# Mutations at an antibody interface with ribosomal silencing factor RsfS

A tryptophan on a β-strand was the most distinctive residue of the site examined on the ribosomal silencing factor RsfS from Acidimicrobiia. Mutants of an antibody Fv against this target were compared in turn with the best design up to that point, called the reference. All structures and effects on binding were computed, and none was measured.

Target sequence: MASVRQASPVSSGVHALQPSPTDTGAEVPPLVQAAVDGAAEMSAERIVALDVGDVLAITDWFIIASAPNARRVRRIAELMEAHVKAAGGPGPLRTEGLDEAHWVLLDFGEFVAHIFHEPSREYYDLERLWSDVPRREFG

Starting Fv: VH: QVQLQESGPGLVKPSQTLSLTCSFSGFSLDTKGVGVGWIRQPSGKGLEWLAHIYSYDKKFYNPSLKSRLTISKDTSKNQVSLKITSVTAADTAVYFCAHSNVFEPDKYYWGQGTLVTVSS VL: DIQMTQSTSSLSASVGDRVTITCRASQSIGNRLNWYQQKPGKAVKLLIYYADNLASGVPSRFSGSGSGTDYTLTISSLQQEDFATYFCQQLRSLPYTFGQGTKLEIK

Co-folded model of the target and the binder:
């Protein structure tokens, strides 16, 4: 039974990030870019990549994106997997949260993708926990 | 309720391998972001981080000790093990295991610790 | 390695006092600093995570502040149960090093 453990919530309705921040990280690895391209193809919202490798031992990058409903969240997950495969990368080692699609996690090893239903993204505000790492924004 | 309990040999002779086991309940290493780590405290001294293992067998070691450390898990038994090879008196310490979750940094639970003495 | 220094090894205070414990990093660690309480015979307890966030179940008399290289733990009104040793830890980069500890003695 795969489930997402609830993180400590931040204030509902408050955005942690301001519009149009300057990119602060190195260029993303090719497989991370492929996953980003998959999310963009399904019109994922506020796609960001966080360079967490120096502060988080379990992976090198997070991708965070969101969508307005569960169906689109699931489609984004499918397209990310397809694009990573097309770029010569692996399928996810682990997928969690796909049934409810409030917070889907795709663990590709070298990076982890987090795809949120939009209200859940605001509620959990994972980006605040890594506000001190380099980031790249996509569209 | 998260609980962790360390077990070890108590006494180990120099040059032998020290083996420690962390038995835990209230969580699974298959859960998003969950890891178990080992920290030690020599008598009257500060804490020293040793290693962490996360889901999917991702493992991280203190670089100064990396050649002597092996961390592993047995998910079916809810156990994480640490081995330290070629021990000396400097490895005498209380050894703690600890639960962490990278997505829930407000929750970080430690065991009570187990003393290991390296003595001939 | 990032060195963490707690320049005060022990201090004494009375119940009701405001107590401040400091921790300095050898280089900037952002907000990646935790504070812990250790009592003899008990499991170590997380007090403050990521510099200034109160951990679950910790009384509000505890608070953290600081950024860059300088960090403080404050107990606003010391209670009898706060007799303990307090450690900081950086989580910016491996190895995740600890300060040497500050033992708080209650008069």
């Amino acid at each position: 039974m795969a489930s997402v453990r609830q993180a400590s919530p931040v204030s509902s309705g408050v955005h942690a990030l301001q519009p149009s921040p300057t990119d602060t990280g190195a260029e993303v690895p090719p497989l991370v870019q492929a996953a980003v391209d998959g999310a963009a193809e399904m019109s994922a919202e506020r796609i960001v990549a966080l360079d967490v490798g120096d502060v988080l031992a379990i992976t090198d990058w997070f991708i965070i994106a969101s969508a307005p409903n569960a169906r689109r969240v699931r489609r984004i997950a499918e397209l990310m997997e397809a694009h990573v495969k097309a770029a010569g990368g692996p399928g996810p080692l682990r997928t969690e949260g796909l049934d409810e699609a409030h917070w889907v996690l795709l663990d590709f090893g070298e990076f982890v993708a987090h795809i949120f239903h939009e209200p859940s993204r605001e509620y959990y505000d994972l980006e605040r926990l890594w506000s001190d790492v380099p980031r790249r924004e996509f569209g | 309720q998260v609980q962790l309990q360390e077990s070890g040999p108590g006494l180990v002779k120099p040059s032998q391998t020290l083996s420690l086991t962390c038995s835990f309940s209230g969580f699974s290493l298959d859960t998003k972001g969950v890891g178990v780590g080992w920290i030690r405290q020599p008598s009257g001294k500060g804490l020293e981080w040793l290693a962490h293992i996360y889901s999917y067998d991702k493992k991280f070691y203190n670089p100064s000790l990396k050649s002597r450390l092996t961390i592993s898990k047995d998910t079916s038994k809810n156990q994480v093990s640490l081995k330290i090879t070629s021990v000396t008196a400097a490895d005498t310490a209380v050894y703690f295991c600890a639960h962490s979750n990278v997505f829930e940094p407000d929750k970080y639970y430690w065991g009570q610790g187990t003393l290991v003495t390296v003595s001939s | 390695d990032i060195q963490m220094t707690q320049s005060t090894s022990s201090l004494s205070a009375s119940v009701g006092d405001r107590v401040t414990i400091t921790c300095r990093a050898s280089q900037s660690i952002g907000n990646r600093l935790n504070w812990y309480q250790q009592k003899p015979g008990k499991a170590v307890k997380l007090l403050i995570y990521y510099a200034d966030n109160l951990a679950s179940g910790v009384p509000s008399r505890f608070s953290g502040s600081g950024s860059g290289t300088d960090y403080t733990l404050t107990i606003s009104s010391l209670q009898q149960e706060d007799f303990a040793t307090y450690f900081c830890q950086q989580l910016r980069s491996l190895p995740y090093t600890f300060g040497q500890g500050t033992k708080l003695e209650i008069k």

Antibody residues are labelled heavy or light and numbered sequentially along each chain, without an antibody numbering scheme.

## The heavy and light binding loops

Light R32->I, in CDR1, was predicted to be deleterious relative to the starting Fv, the first reference. It exchanged a long, positively charged side chain for a branched hydrocarbon. Neither antibody could be placed reliably on the target, so contacts could not explain the result.

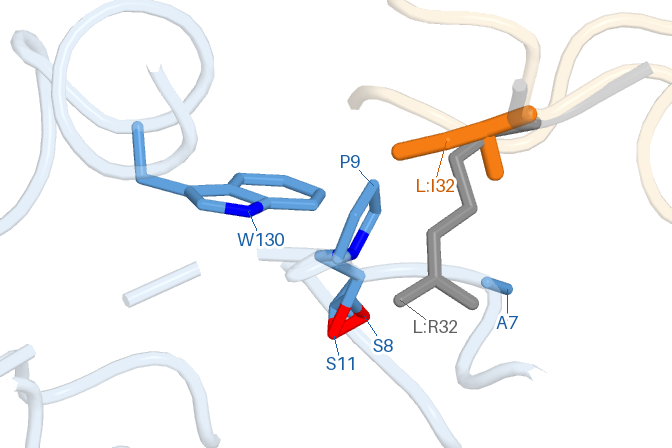
Light R32->I near target P9 and W130, with the reference overlaid on the mutant pose, the old side chain in gray, the new one in orange and target residues in blue. Dashes in these pictures mark polar contacts in a single prediction; only those that persist from model to model count as bonds in the text.

Heavy K32->D, in CDR1, had a negative predicted effect. The mutation reversed the charge and shortened the side chain, but the binding mode remained uncertain and no particular repulsion could be identified.

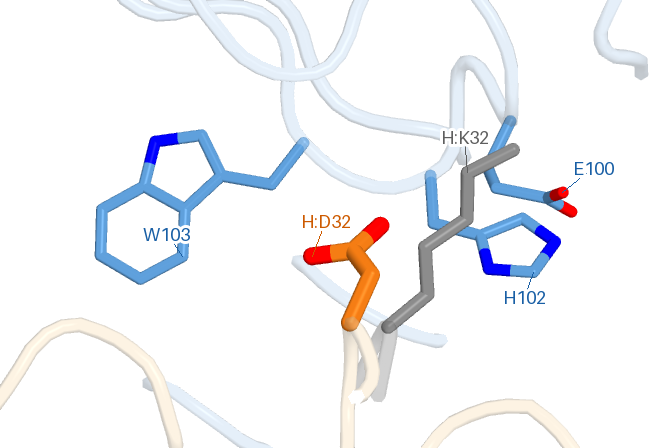
Heavy K32->D with target E100, H102 and W103, the reference overlaid on the mutant pose.

With light R32->K, predicted affinity decreased. Lysine kept the positive charge while replacing the flat guanidinium group with a compact amine. No dependable model showed what either group touched in this background.

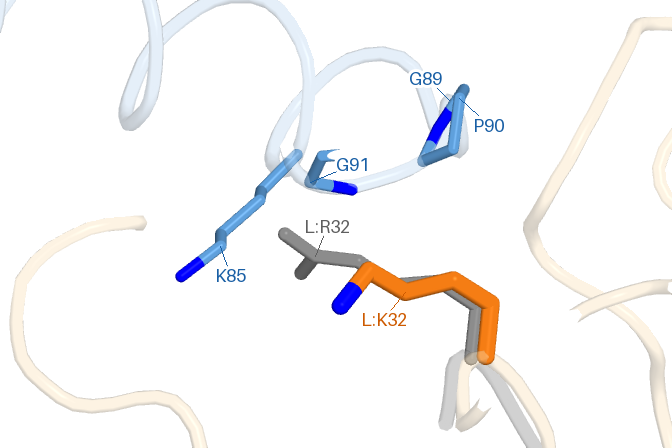
Overlay for light R32->K, with target K85, G89, P90 and G91.

Heavy Y54->W, in CDR2, was predicted to be deleterious. It enlarged the aromatic surface and removed a hydroxyl, and the orientation of the antibody stayed unresolved.

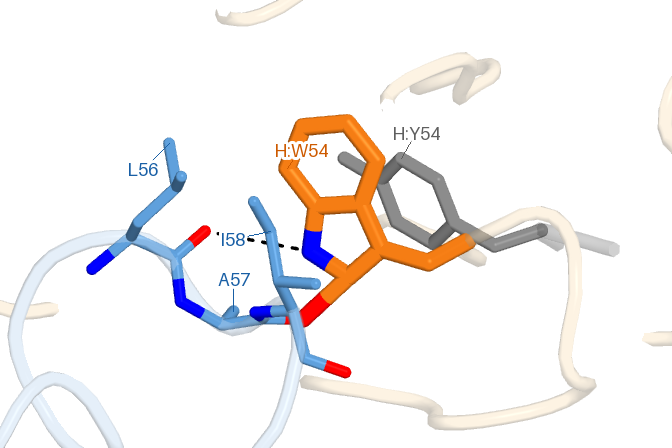
Heavy Y54->W with target L56, A57 and I58.

For heavy N101->P, in CDR3, the predicted effect was negative. Proline restricts the backbone and lacks an amide hydrogen, which might have disturbed the loop, although the modelled complex was too uncertain to tell.

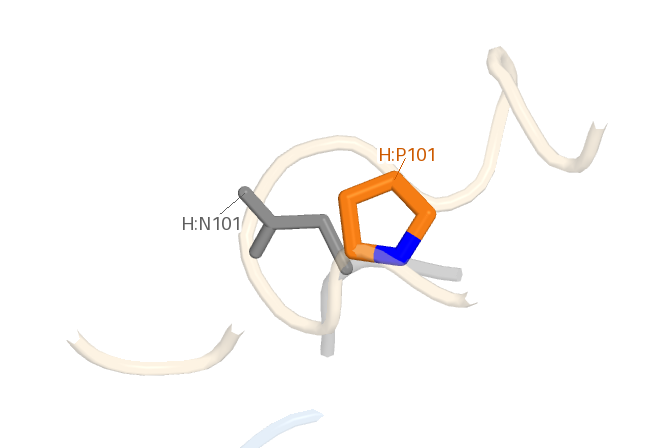
Overlay for heavy N101->P, with no target residue near enough to draw.

Light R32->Y decreased predicted affinity, again without a reliable placement. Aliphatic, basic and aromatic replacements had thus each ranked below arginine in the starting Fv.

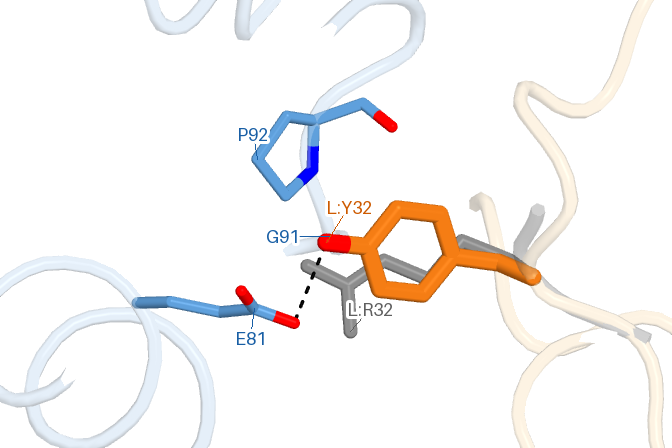
Overlay for light R32->Y, with target E81, G91 and P92.

The heavy F103->M mutation, in CDR3, was predicted to be deleterious. Methionine preserved hydrophobicity but traded a rigid ring for a flexible chain. The partners of neither residue could be assigned in this comparison.

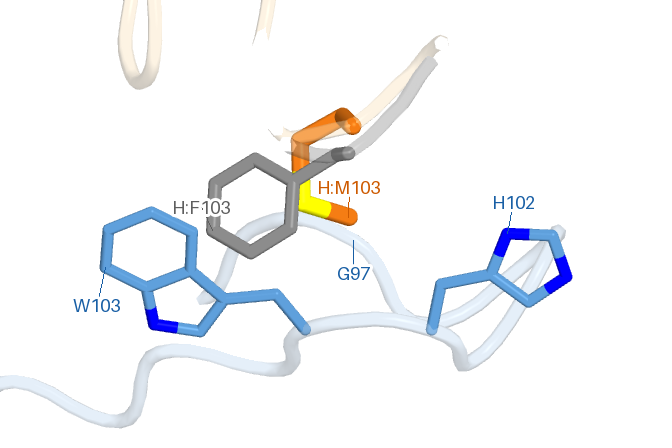
Overlay for heavy F103->M, with target G97, H102 and W103.

Light R92->A, in CDR3, had a negative predicted effect. Cutting the side chain to a methyl group removed its charge and hydrogen-bond donors, but the uncertain models did not reveal which interactions, if any, were lost.

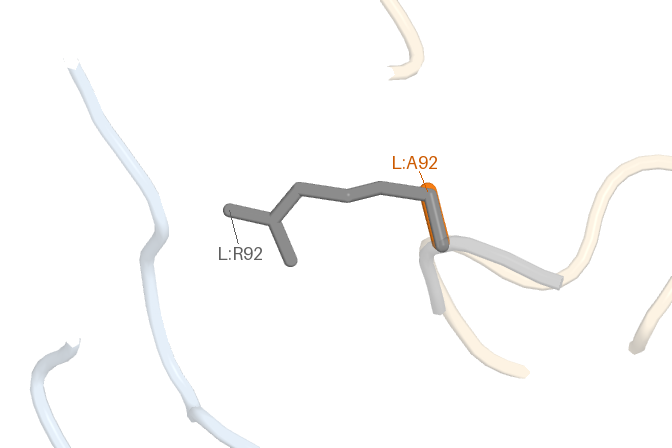
Overlay for light R92->A, with no target residue within drawing range.

After heavy V102->R, in CDR3, predicted affinity decreased. A small hydrophobic residue became long and charged, and the mutant had no settled position on the target.

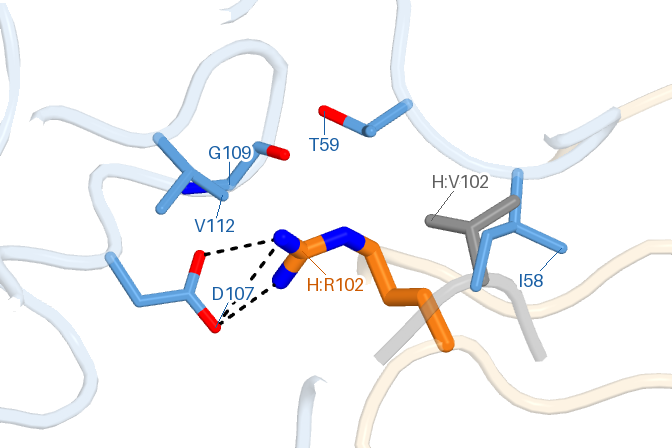
Overlay for heavy V102->R, with target I58, D107 and V112.

Heavy K58->V, in CDR2, was predicted to be deleterious. Valine lacked the reach and charge of lysine, though here too there were no trustworthy contacts to interpret. The starting Fv remained the reference, with none of these mutations carried forward.

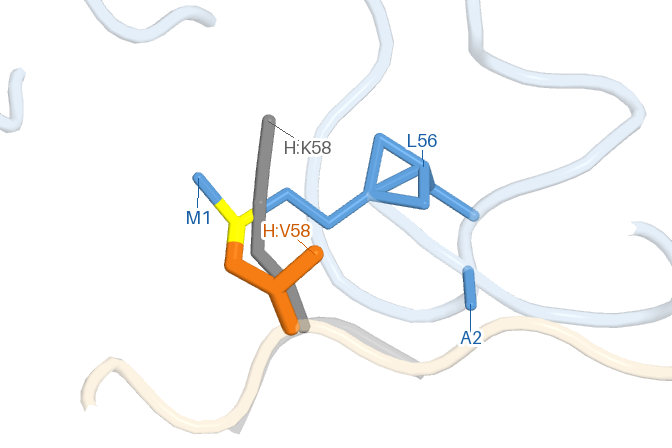
Overlay for heavy K58->V, with target M1, A2 and L56.

## Heavy CDR1

Heavy K32->N was predicted to be roughly neutral. Whereas the lysine had no assignable contacts, the asparagine lay against target D107 and formed a hydrogen bond to it. An amide is a suitable donor for a carboxylate, but this contact brought no clear advantage, and the reference was unchanged.

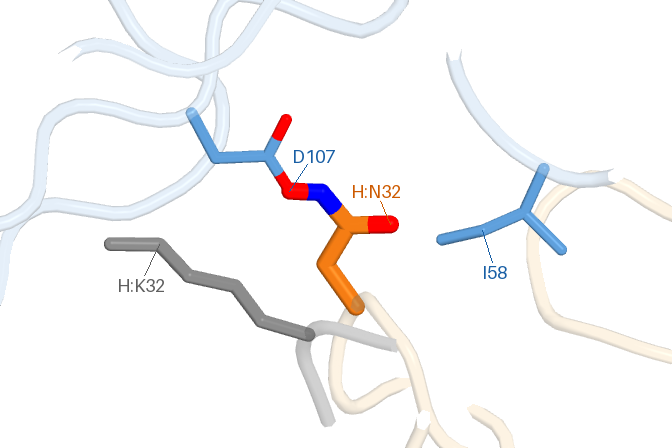
Overlay for heavy K32->N, with target I58 and D107.

With heavy K32->S, predicted affinity increased greatly. In place of the uncertain arrangement seen with lysine, the serine rested against target D107 and hydrogen-bonded to it, while its backbone formed a hydrogen bond with target E96. Both partners lay in the target's strands.

Asparagine had also reached target D107, so that bond alone was unlikely to explain the gain. A plausible inference was that the small, uncharged serine let the loop backbone approach target E96 as well. Lysine and asparagine may have been too large for this fit, and aspartate would have brought a negative charge to an acidic patch. The serine mutant became the reference.

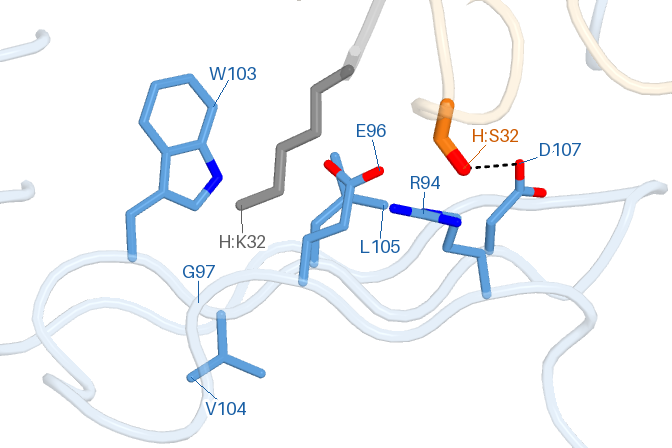
Heavy K32->S with target R94, E96, W103, L105 and D107.

## Light CDR1 and the heavy loops

Light N31->I, in CDR1, was predicted to be beneficial. The asparagine had only grazed target R128, L129 and D132, and the isoleucine made similarly marginal contact with the last two. A hydrophobic side chain may have been a better neighbour for the helical target L129, but such faint contacts did not really explain the gain. The mutation joined heavy S32 in the reference.

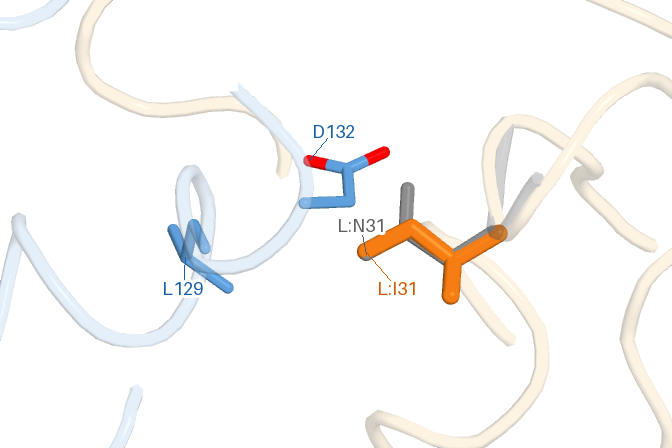
Overlay for light N31->I, with target L129 and D132.

For heavy S32->R combined with heavy V102->L, the predicted effect was strongly negative. The serine's contacts with target D107 and its backbone hydrogen bond to target E96 disappeared. The arginine instead lay across target E96, W103 and L105, forming a salt bridge with the glutamate and a hydrogen bond to the tryptophan's backbone. At heavy position 102, leucine touched target L56 and I58, as valine had.

The antibody also shifted on the target. Heavy Y56 lost its packing against target L93 and its hydrogen bond to that residue's backbone, and instead bonded to target E96 and leaned on target D107. Heavy F103 exchanged contact with target V112 for target L126. Arginine may have been too bulky for the space that serine occupied, but the two mutations were not tested separately. The new salt bridge did not rescue the mutant, and neither mutation was kept.

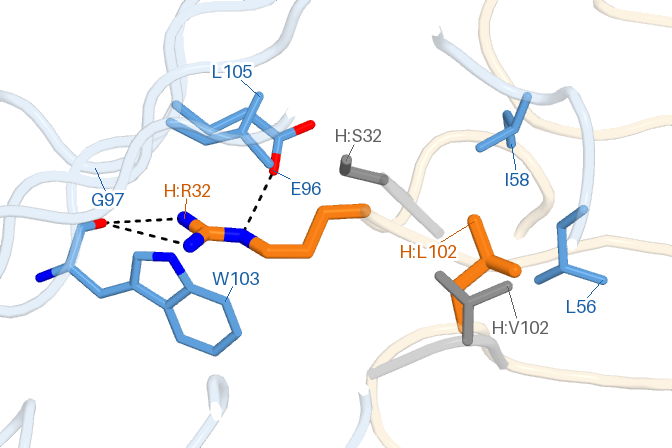
Overlay for heavy S32->R and heavy V102->L, with target L56, I58, E96, W103 and L105.

Heavy E104->L, in CDR3, together with light R32->K increased predicted affinity. The heavy-chain glutamate had contacted target W103, and the leucine touched both that ring and target Y124, presenting hydrocarbon rather than charge to an aromatic surface. The light-chain lysine preserved the arginine's hydrogen bond to the backbone of target L129, its packing against target W130 and its salt bridge with target D132, and it added contact with target V55. Next to it, the backbone of light I31 gained a hydrogen bond to target D132.

Both mutations entered the reference, and the gain could not be assigned to either. Light R32->K alone had been predicted to be deleterious in the starting Fv, but that background had no defined binding mode and did not establish its effect here.

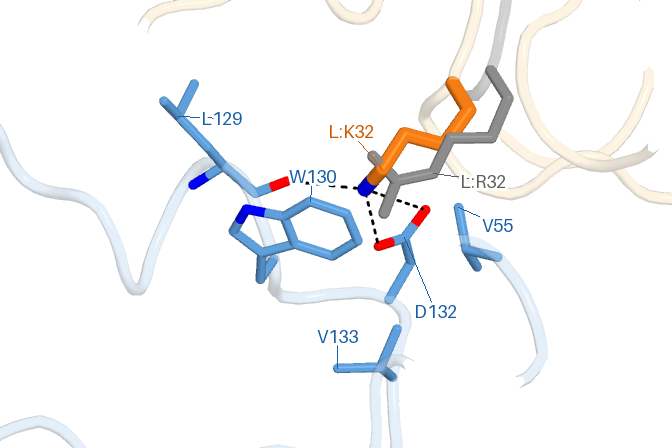
Light R32->K with target V55, L129, W130 and D132.

## The CDR3 loops

Light R92->L had a negative predicted effect. The arginine had lain along target D54 and V55, in a loop, and hydrogen-bonded to the backbone of the aspartate. Leucine retained only the contact with target V55. The result suggested a need for reach and a hydrogen-bond donor, which the earlier alanine had also lacked. Arginine was retained.

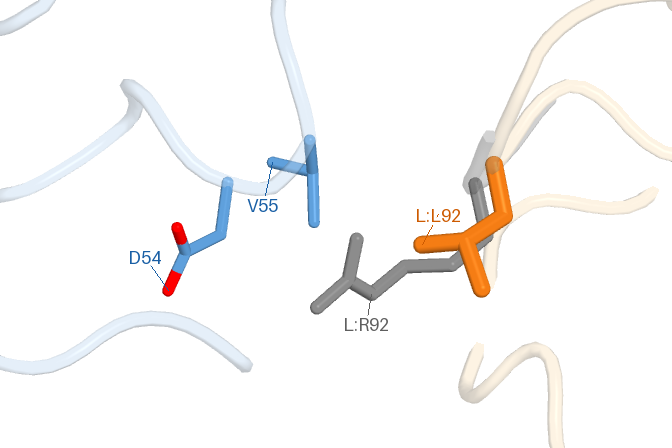
Light R92->L with target D54 and V55.

With heavy F103->N, predicted affinity decreased. The phenylalanine had nestled among target F62, W103, L105, V112 and H114, all in strands, whereas the asparagine reached only target L105 and H114. A small polar amide probably covered this largely hydrophobic surface poorly. The earlier methionine result was also compatible with a preference for the ring, although it came from a poorly defined complex. The reference kept phenylalanine.

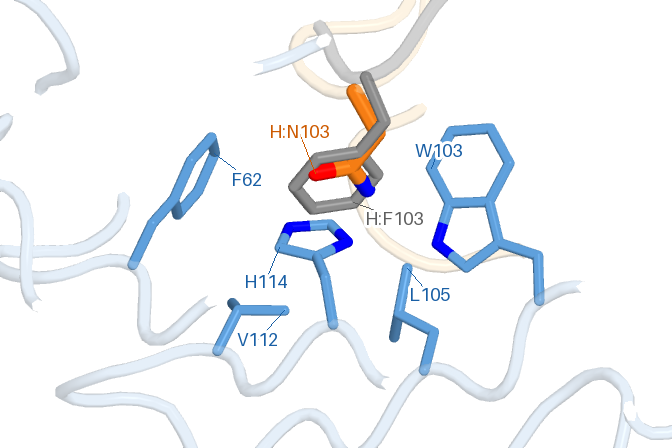
Heavy F103->N with target F62, W103, L105, V112 and H114.

## The interface as a whole

The best design carried heavy K32->S, heavy E104->L, light N31->I and light R32->K. Its predicted affinity was far above that of the starting Fv, and its interface was modelled with confidence.

Final Fv: VH: QVQLQESGPGLVKPSQTLSLTCSFSGFSLDTSGVGVGWIRQPSGKGLEWLAHIYSYDKKFYNPSLKSRLTISKDTSKNQVSLKITSVTAADTAVYFCAHSNVFLPDKYYWGQGTLVTVSS VL: DIQMTQSTSSLSASVGDRVTITCRASQSIGIKLNWYQQKPGKAVKLLIYYADNLASGVPSRFSGSGSGTDYTLTISSLQQEDFATYFCQQLRSLPYTFGQGTKLEIK

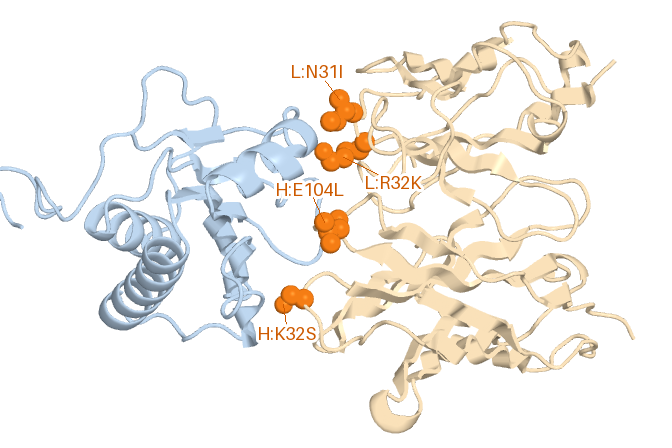
The whole final complex, with the target in pale blue, the antibody in pale orange and the side chains that differ from the start as orange spheres.

The predictions favored a hydrophobic heavy CDR3. Heavy F103 covered the strand surface around target W103, with heavy V102 against target L56 and I58, heavy L104 against target W103 and Y124, and heavy P105 against target L129. Beside this patch, they favored a small, uncharged hydrogen-bonding residue at heavy position 32, where serine engaged target E96 and D107 and gave the largest predicted gain.

On the light chain, the favored design used long basic side chains: light K32 paired with target D132, and light R92 reached the backbone of target D54. Isoleucine was preferred to asparagine at light position 31, beside target L129.

Other modelled contacts were not probed once the binding mode was defined. Heavy Y54, K58 and F60 gathered around target I58, heavy Y56 touched target L93, and the backbone of heavy D30 bonded to target R94. Light Y49 and Y50 lay against target L129, while light D52 and N53 made a salt bridge and a hydrogen bond, respectively, with target R128.

The predictions argued against charge at heavy position 32, enlarging heavy positions 32 and 102 together, removing the aromatic ring of heavy F103, and replacing light R92 with a shorter nonpolar residue.